The surface that this binder covered was a stretch of β-strands, with loops and helices alongside, on a PqqD family chaperone of lasso peptide biosynthesis from Paenibacillaceae. The binder was a nanobody, numbered here straight along its chain rather than by an antibody scheme. Every structure and every effect on binding was computed, not measured.

The target sequence was: MTKQTIVLEDTVCQGKGNLVSSMDGEKVLMNIGNGKYYNLGEIGGRIWDLIEAPTPVSQLIDGLMEEYEVKRSTCEEHVFNFLQTMLTERLLEVQSTVNL

The starting nanobody was: QVQLQESGGGLVQAGGSLRLSCAASGSTSSIDVTGWYRQAPGKEREFVAGILRSGILLYADSVKGRFTISRDNAKNTVYLQMNSLKPEDTAVYYCAVALLTPRPYSINDPDAYDYWGQGTQVTVSS

Structure prediction before any mutation:
Amino acid sequence: MTKQTIVLEDTVCQGKGNLVSSMDGEKVLMNIGNGKYYNLGEIGGRIWDLIEAPTPVSQLIDGLMEEYEVKRSTCEEHVFNFLQTMLTERLLEVQSTVNL
Amino acid sequence: QVQLQESGGGLVQAGGSLRLSCAASGSTSSIDVTGWYRQAPGKEREFVAGILRSGILLYADSVKGRFTISRDNAKNTVYLQMNSLKPEDTAVYYCAVALLTPRPYSINDPDAYDYWGQGTQVTVSS
Repeated sequence: MTKQTIVLEDTVCQGKGNLVSSMDGEKVLMNIGNGKYYNLGEIGGRIWDLIEAPTPVSQLIDGLMEEYEVKRSTCEEHVFNFLQTMLTERLLEVQSTVNL
Repeated sequence: QVQLQESGGGLVQAGGSLRLSCAASGSTSSIDVTGWYRQAPGKEREFVAGILRSGILLYADSVKGRFTISRDNAKNTVYLQMNSLKPEDTAVYYCAVALLTPRPYSINDPDAYDYWGQGTQVTVSS
């Protein structure tokens, strides 16, 4: 049941069990279960906030495009890289769409 | 493009104190995290403490309450004040920096760091 790759149709949400520190546009998570610290980066901190509730990846990208003046391809690359890293570190909850 | 020079290591008895310094030179304006790592013989390198560009301070559980990280921006120097030292604190201590990046990374992962010092030995005798 382990998800390997994030796609546009997935719905993502913050993983539980993290303590958050924010200062001057930096956001750091401390995972209570493994004791590790994660620096989310400038854009990653905003992505993290936007997925407090379950959010379709396509909706997340659309929302970021409204906030940032960037090409869609660049935004998608950053979002997928961020989400994939968070999934690998088990910091993300993911709901996949079932194709019929 | 960043050079790191550690100092302040040495031999100390249990319960004693040492202050490590990490002086950075070169292209220091791009530094995001300055961290201290340590490696005891036969063990993997482990995170000790870090200070972010924003001023967020991070500590490993094993050193919380005993170690304090701080920074002097005018000197481009980060300090690690180590109090109440124990024999298990014996290790080579490394300073490392991670440069600004848009991507997320684990601060505990040595591979996230772009530049490393040569290390300074801390030996705590019982």

In the starting model, CDR2 lay against target residues S21 to M23, E26, V28 and Y37. CDR3 paired its backbone with target Y37 and N39, and its P104 rested on target L40, F82 and T85. Each round placed mutations in the nanobody's parent sequence, meaning the best design up to that point.

Round 1, L58Y/Y59F/P104K, underperformed badly in silico. No reliable pose emerged. In the parent, L58 had leaned on target V28 and Y37, and the backbone of Y59 had hydrogen-bonded to that tyrosine. A charged lysine could be a poor match for the largely nonpolar site of P104, but the three effects could not be separated.

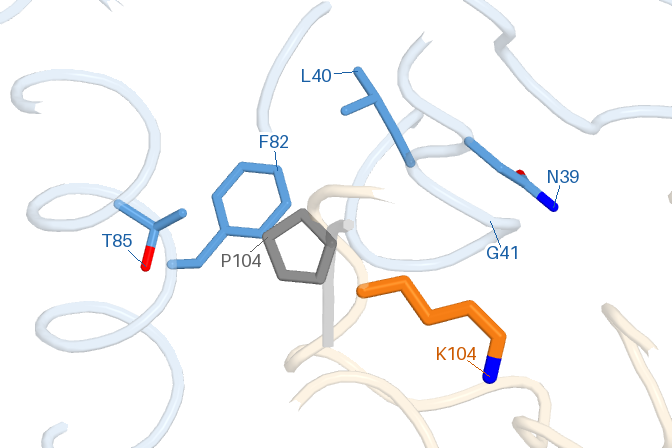
P104K near target L40, F82 and T85, with the old side chain in gray, the new one in orange and target residues in blue. Dashes in these pictures mark polar contacts in a single prediction; a bond that most other predictions lack is treated as absent in the text.

In round 2, L58H/Y105A/N108R ranked far worse. This variant could not be placed with confidence either. Alanine removed the ring that Y105 had laid against target N39, and arginine put a positive charge where N108 had touched target K36. Either might have hurt, as might the polar histidine at 58.

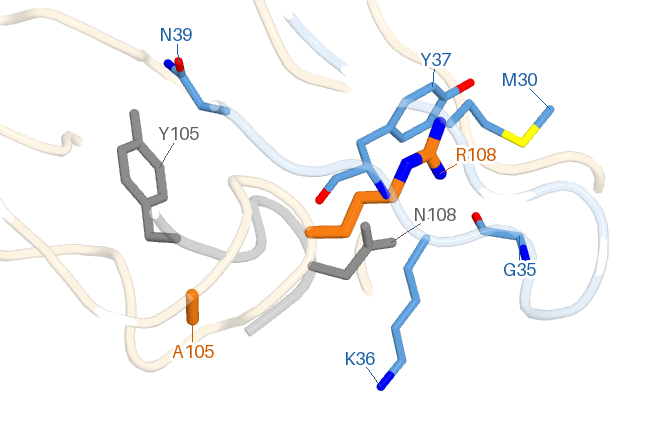
Y105A/N108R, overlaid on the parent's pose, near target K36, Y37 and N39.

Round 3 tried V33H in CDR1, and predicted affinity fell. Valine had only grazed target N39, and histidine found no lasting partner. Binder R103 gained contact with target L40, but binder F47, L52 and S54 lost packing on target Y37, E26 and M23, respectively. The larger ring may have nudged its neighbors out of place.

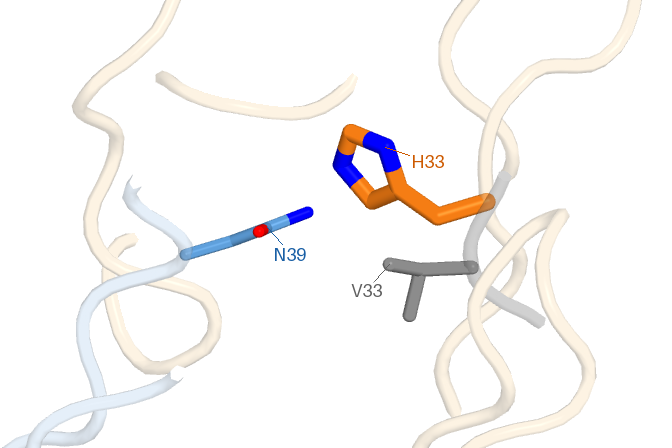
V33H beside target N39.

Round 4, L58F/P104H, was predicted to be strongly deleterious. With no trustworthy pose, I could only infer that rings fitted poorly where leucine had met target V28 and Y37, or where proline had met target L40, F82 and T85.

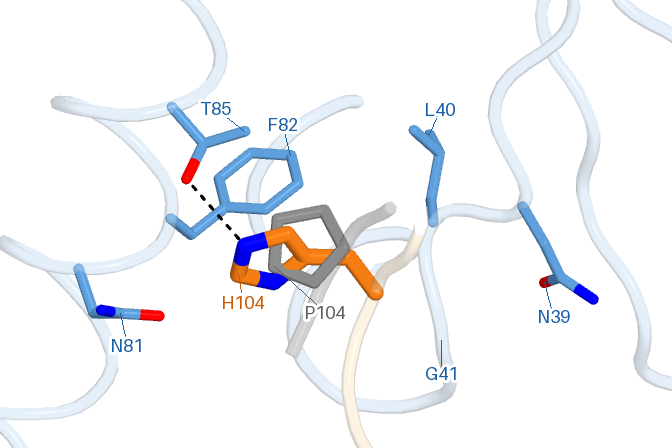
P104H near target L40, F82 and T85.

In round 5, L52T/P102F outperformed the parent in silico and replaced it. Leucine had simply rested against target E26, whereas threonine also hydrogen-bonded to it, as suits a hydroxyl beside a carboxylate. Proline 102 had hardly reached target L40, while phenylalanine spread over target E42, I43 and H78. Binder S54 also gained a hydrogen bond to the backbone of target M23. Either mutation, or both, could have supplied the benefit.

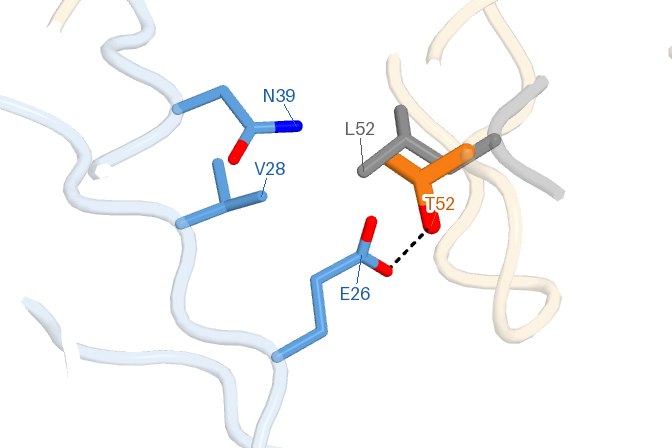
L52T with target E26, V28 and N39.

Round 6 brought I56D/L58H/R103T, which ranked far below the new parent. The model settled on no dependable pose. I56 had covered target S21, S22, M23 and V28, and burying an aspartate there would probably be costly. However, the contacts of L58, and of R103 with target N81, were also at stake.

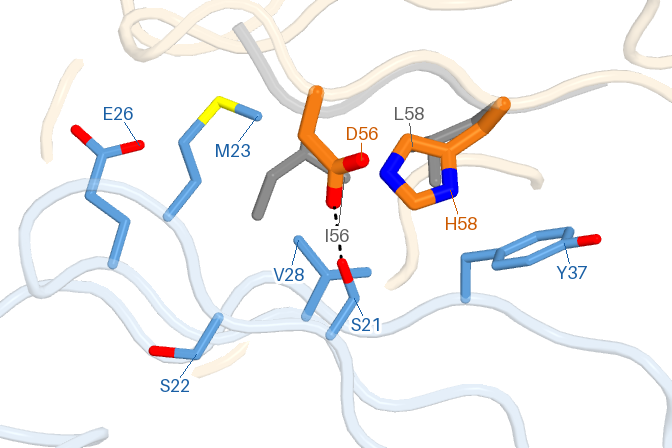
I56D/L58H near target S21, S22, M23, V28 and Y37.

With T52I in round 7, predicted affinity fell sharply. Isoleucine touched target V28 instead of hydrogen-bonding to E26, and binder S54 lost its bond to the target M23 backbone. The missing hydroxyl may not have been the whole story, since the starting leucine lacked one too. Isoleucine's shape perhaps mattered as well.

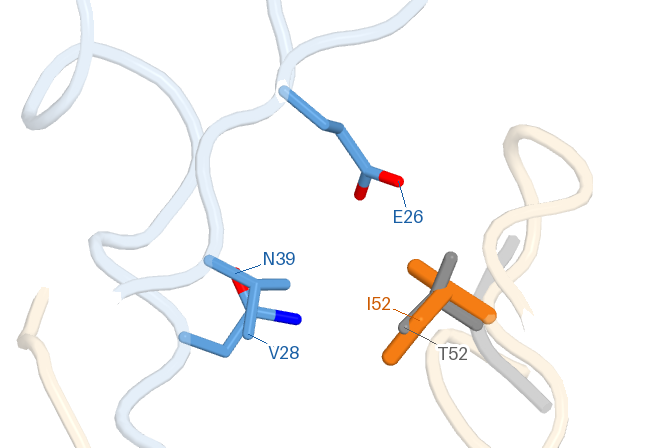
T52I with target E26, V28 and N39.

Round 8, S54N/L58F/P104L, was predicted to destabilize the complex greatly. N54 traded serine's side-chain bond with target E26 for bonds to target D24 and E42. F58 kept leucine's partners, and L104 reached target Y38 and L91 while leaving M86. Meanwhile, binder L100 and T101 let go of target E42. The bigger side chains may have displaced CDR3 despite their new contacts.

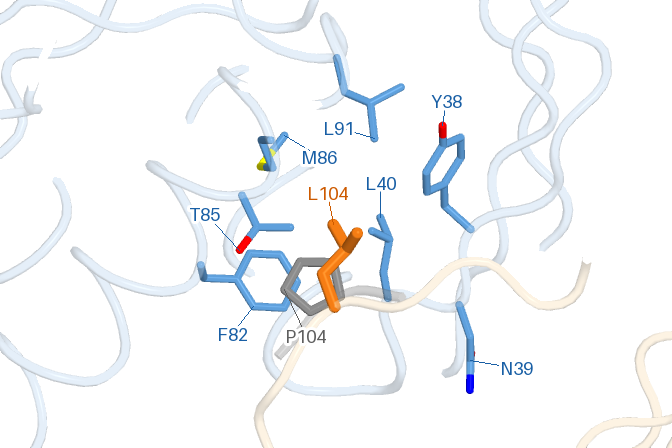
P104L among target Y38, L40, F82, T85 and L91.

Round 9 made S106I, which ranked better and was carried forward. Serine had touched only target Y38, while isoleucine lay against K36 as well. Binder N108 gained packing on target Y37 and a hydrogen bond to the backbone of G35. A nonpolar residue plausibly suited the tyrosine ring and the lysine's hydrocarbon stem.

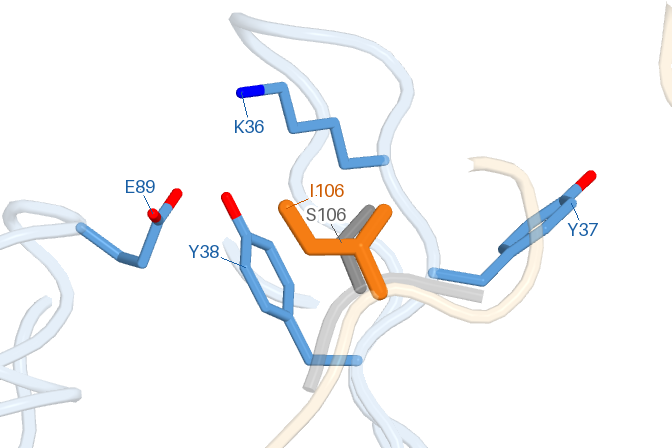
S106I with target K36, Y37 and Y38.

In round 10, I106V/I107F underperformed by a wide margin in silico. Both residues kept their partners, target K36 and Y38 for position 106 and target V28, Y37 and N39 for 107. Only the bond from binder N108 to target G35 disappeared, which hardly explained so large a drop. Crowding by the phenylalanine was one possibility.

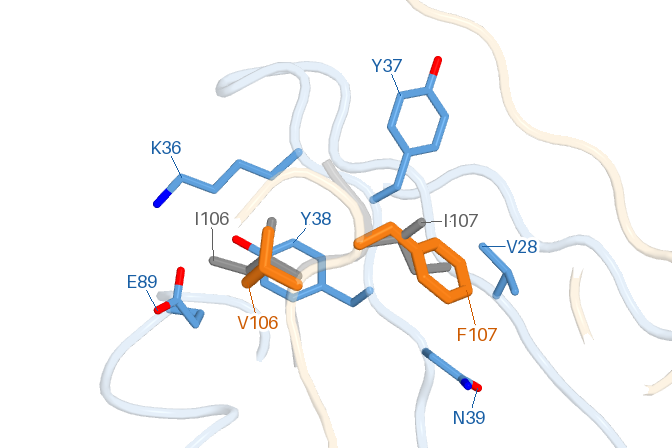
I106V/I107F with target V28, K36, Y37, Y38 and N39.

Round 11, T52L/F102P/R103E, was predicted to be roughly neutral, and the parent stayed. The hydrogen bond from position 52 to target E26 went, as did the one from S54 to the target M23 backbone and the packing of 102 on target I43 and H78. Position 103 remained marginal to the interface. Undoing round 5 thus carried no clear cost here, and the contacts did not say why.

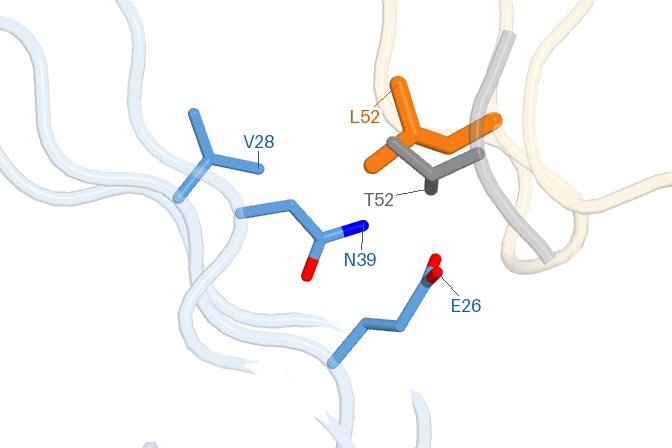
T52L with target E26, V28 and N39.

For round 12, G55S/Y59F/N108R, predicted affinity dropped steeply. Neither S55 nor F59 held a steady contact, and binder L58 came off target V28. Arginine 108 still touched target Y37 but lost asparagine's hydrogen bonds to the backbone of target G35 and Y37. That loss was a plausible cause, although replacing a flexible glycine could also have strained CDR2.

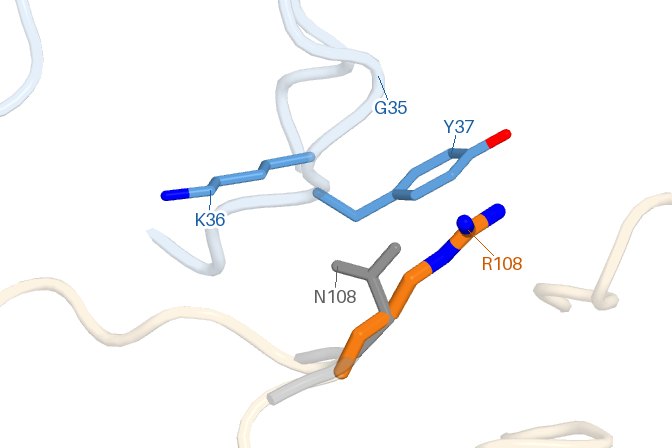
N108R near target G35, K36 and Y37.

Round 13, L58V/R103M/A112S, was predicted to be beneficial, and the variant became the parent. Valine 58 kept target Y37 but gave up V28. Where arginine 103 had only brushed the surface, methionine settled on target N81 and F82, a reasonable place for a flexible, nonpolar chain. Position 112 had no steady contact before or after. Methionine offered the most visible explanation, but it was not tested alone.

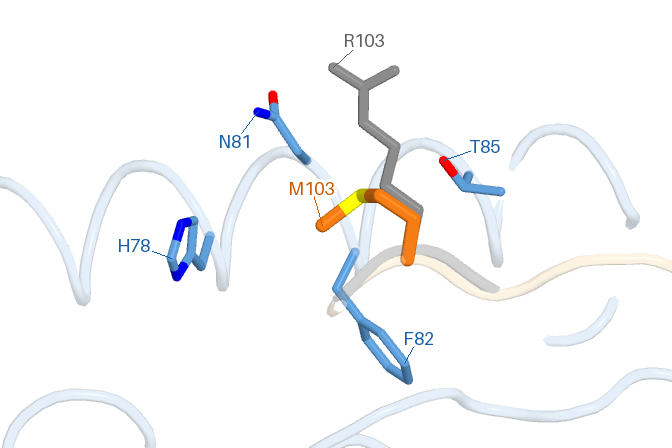
R103M with target H78, N81, F82 and T85.

Round 14 tested Y59F by itself, and it ranked about level with the parent, which was retained. Both rings made only glancing contact with target Y37, so the hydroxyl seemed dispensable. That pointed toward the accompanying mutations in rounds 1 and 12, although their parents differed.

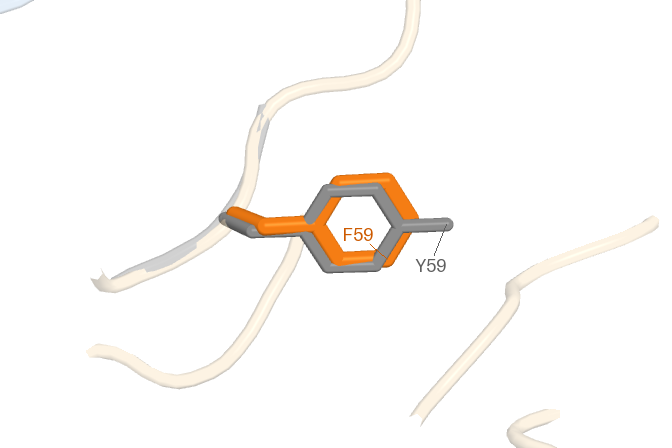
Y59F, with no target residue close enough to be drawn.

In round 15, D32E/R53F/S54Y ranked much worse. Position 32 remained an acid near the acidic target E26, and position 53 still scarcely touched that residue. Tyrosine 54 lost serine's side-chain hydrogen bonds to target E26 and the M23 backbone. In CDR3, T101 lost its backbone bond to target E42, and F102 left target E42 and I43. A bulky residue at 54 may have disturbed both loops.

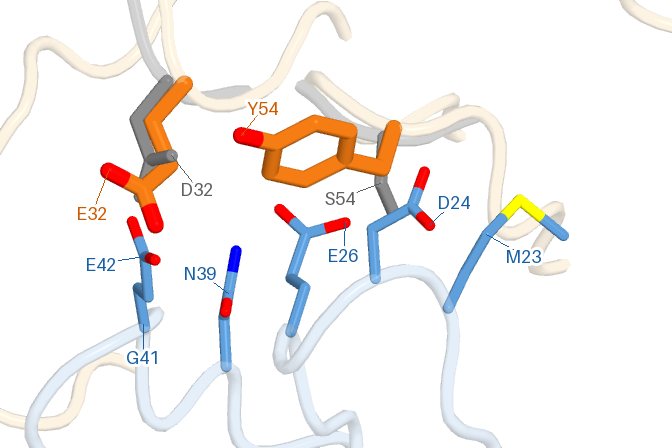
D32E/S54Y near target M23, D24, E26 and E42.

Round 16, I106A, left predicted affinity essentially unchanged and was not adopted. Alanine still touched target K36 and Y38. Binder N108 picked up target K36, while F102 lost target E42. The gain in round 9 therefore seemed to owe more to replacing a polar serine than to adding bulk.

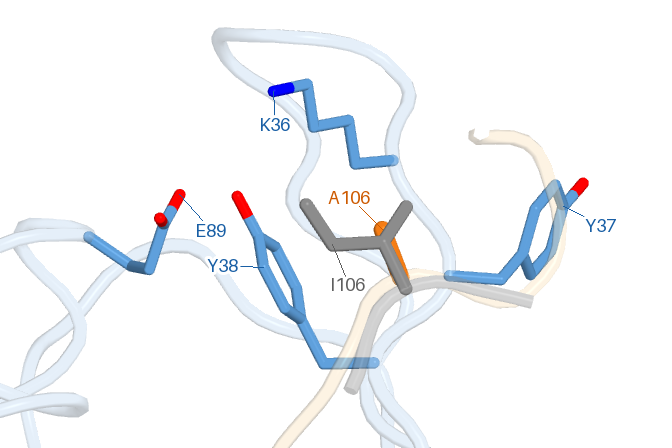
I106A with target K36, Y37 and Y38.

Round 17, Y59F/I107P, was predicted to destabilize the complex severely. No convincing pose remained. Because Y59F alone had been neutral in this parent, proline was the likely cause. I107 had packed on target V28, Y37 and N39 and paired its backbone with Y37, and proline lacks the amide hydrogen that such pairing can require.

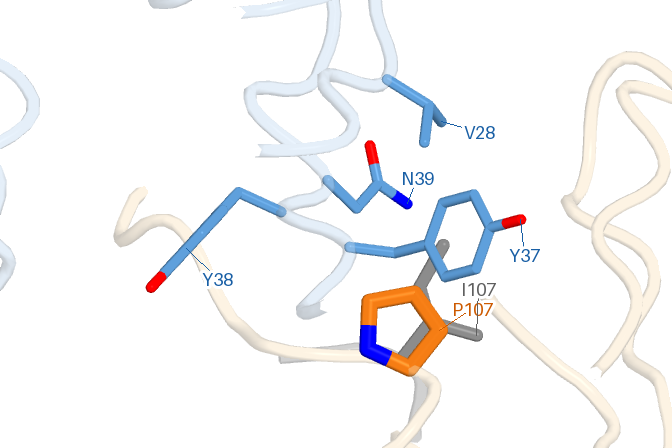
I107P near target V28, Y37, Y38 and N39.

The best design overall was the one from round 13, carrying L52T/L58V/P102F/R103M/S106I/A112S. It ranked far better than the start, and its interface was predicted with confidence.

Its sequence was: QVQLQESGGGLVQAGGSLRLSCAASGSTSSIDVTGWYRQAPGKEREFVAGITRSGILVYADSVKGRFTISRDNAKNTVYLQMNSLKPEDTAVYYCAVALLTFMPYIINDPDSYDYWGQGTQVTVSS

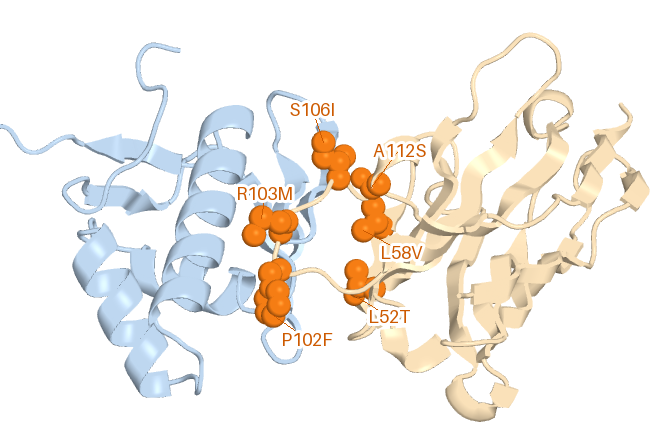
The whole final complex, with the target in pale blue, the binder in pale orange and the side chains that differ from the start as orange spheres.

So what did this target want? The predictions favored a CDR3 that paired backbone to backbone with target Y37, N39 and E42, through binder I107, Y105 and T101. They favored N108 for bonding to the backbone of target G35 and Y37, and a nonpolar residue, large or small, at 106. Toward the target helices, they favored P104 on F82, T85 and M86, with M103 and F102 beside it, although phenylalanine was not shown to be essential.

In CDR2, they favored small hydroxyl side chains at 52 and 54 facing target E26, isoleucine at 56 over target M23 and V28, and a compact aliphatic residue at 58 against target Y37.

The clearest things to avoid were histidine at 33, isoleucine at 52 and proline at 107. Rings at 58 or 107, larger residues at 54, aspartate at 56, arginine at 108 and any replacement of P104 appeared only in poorly ranked combinations, so the predictions argued against them with less certainty.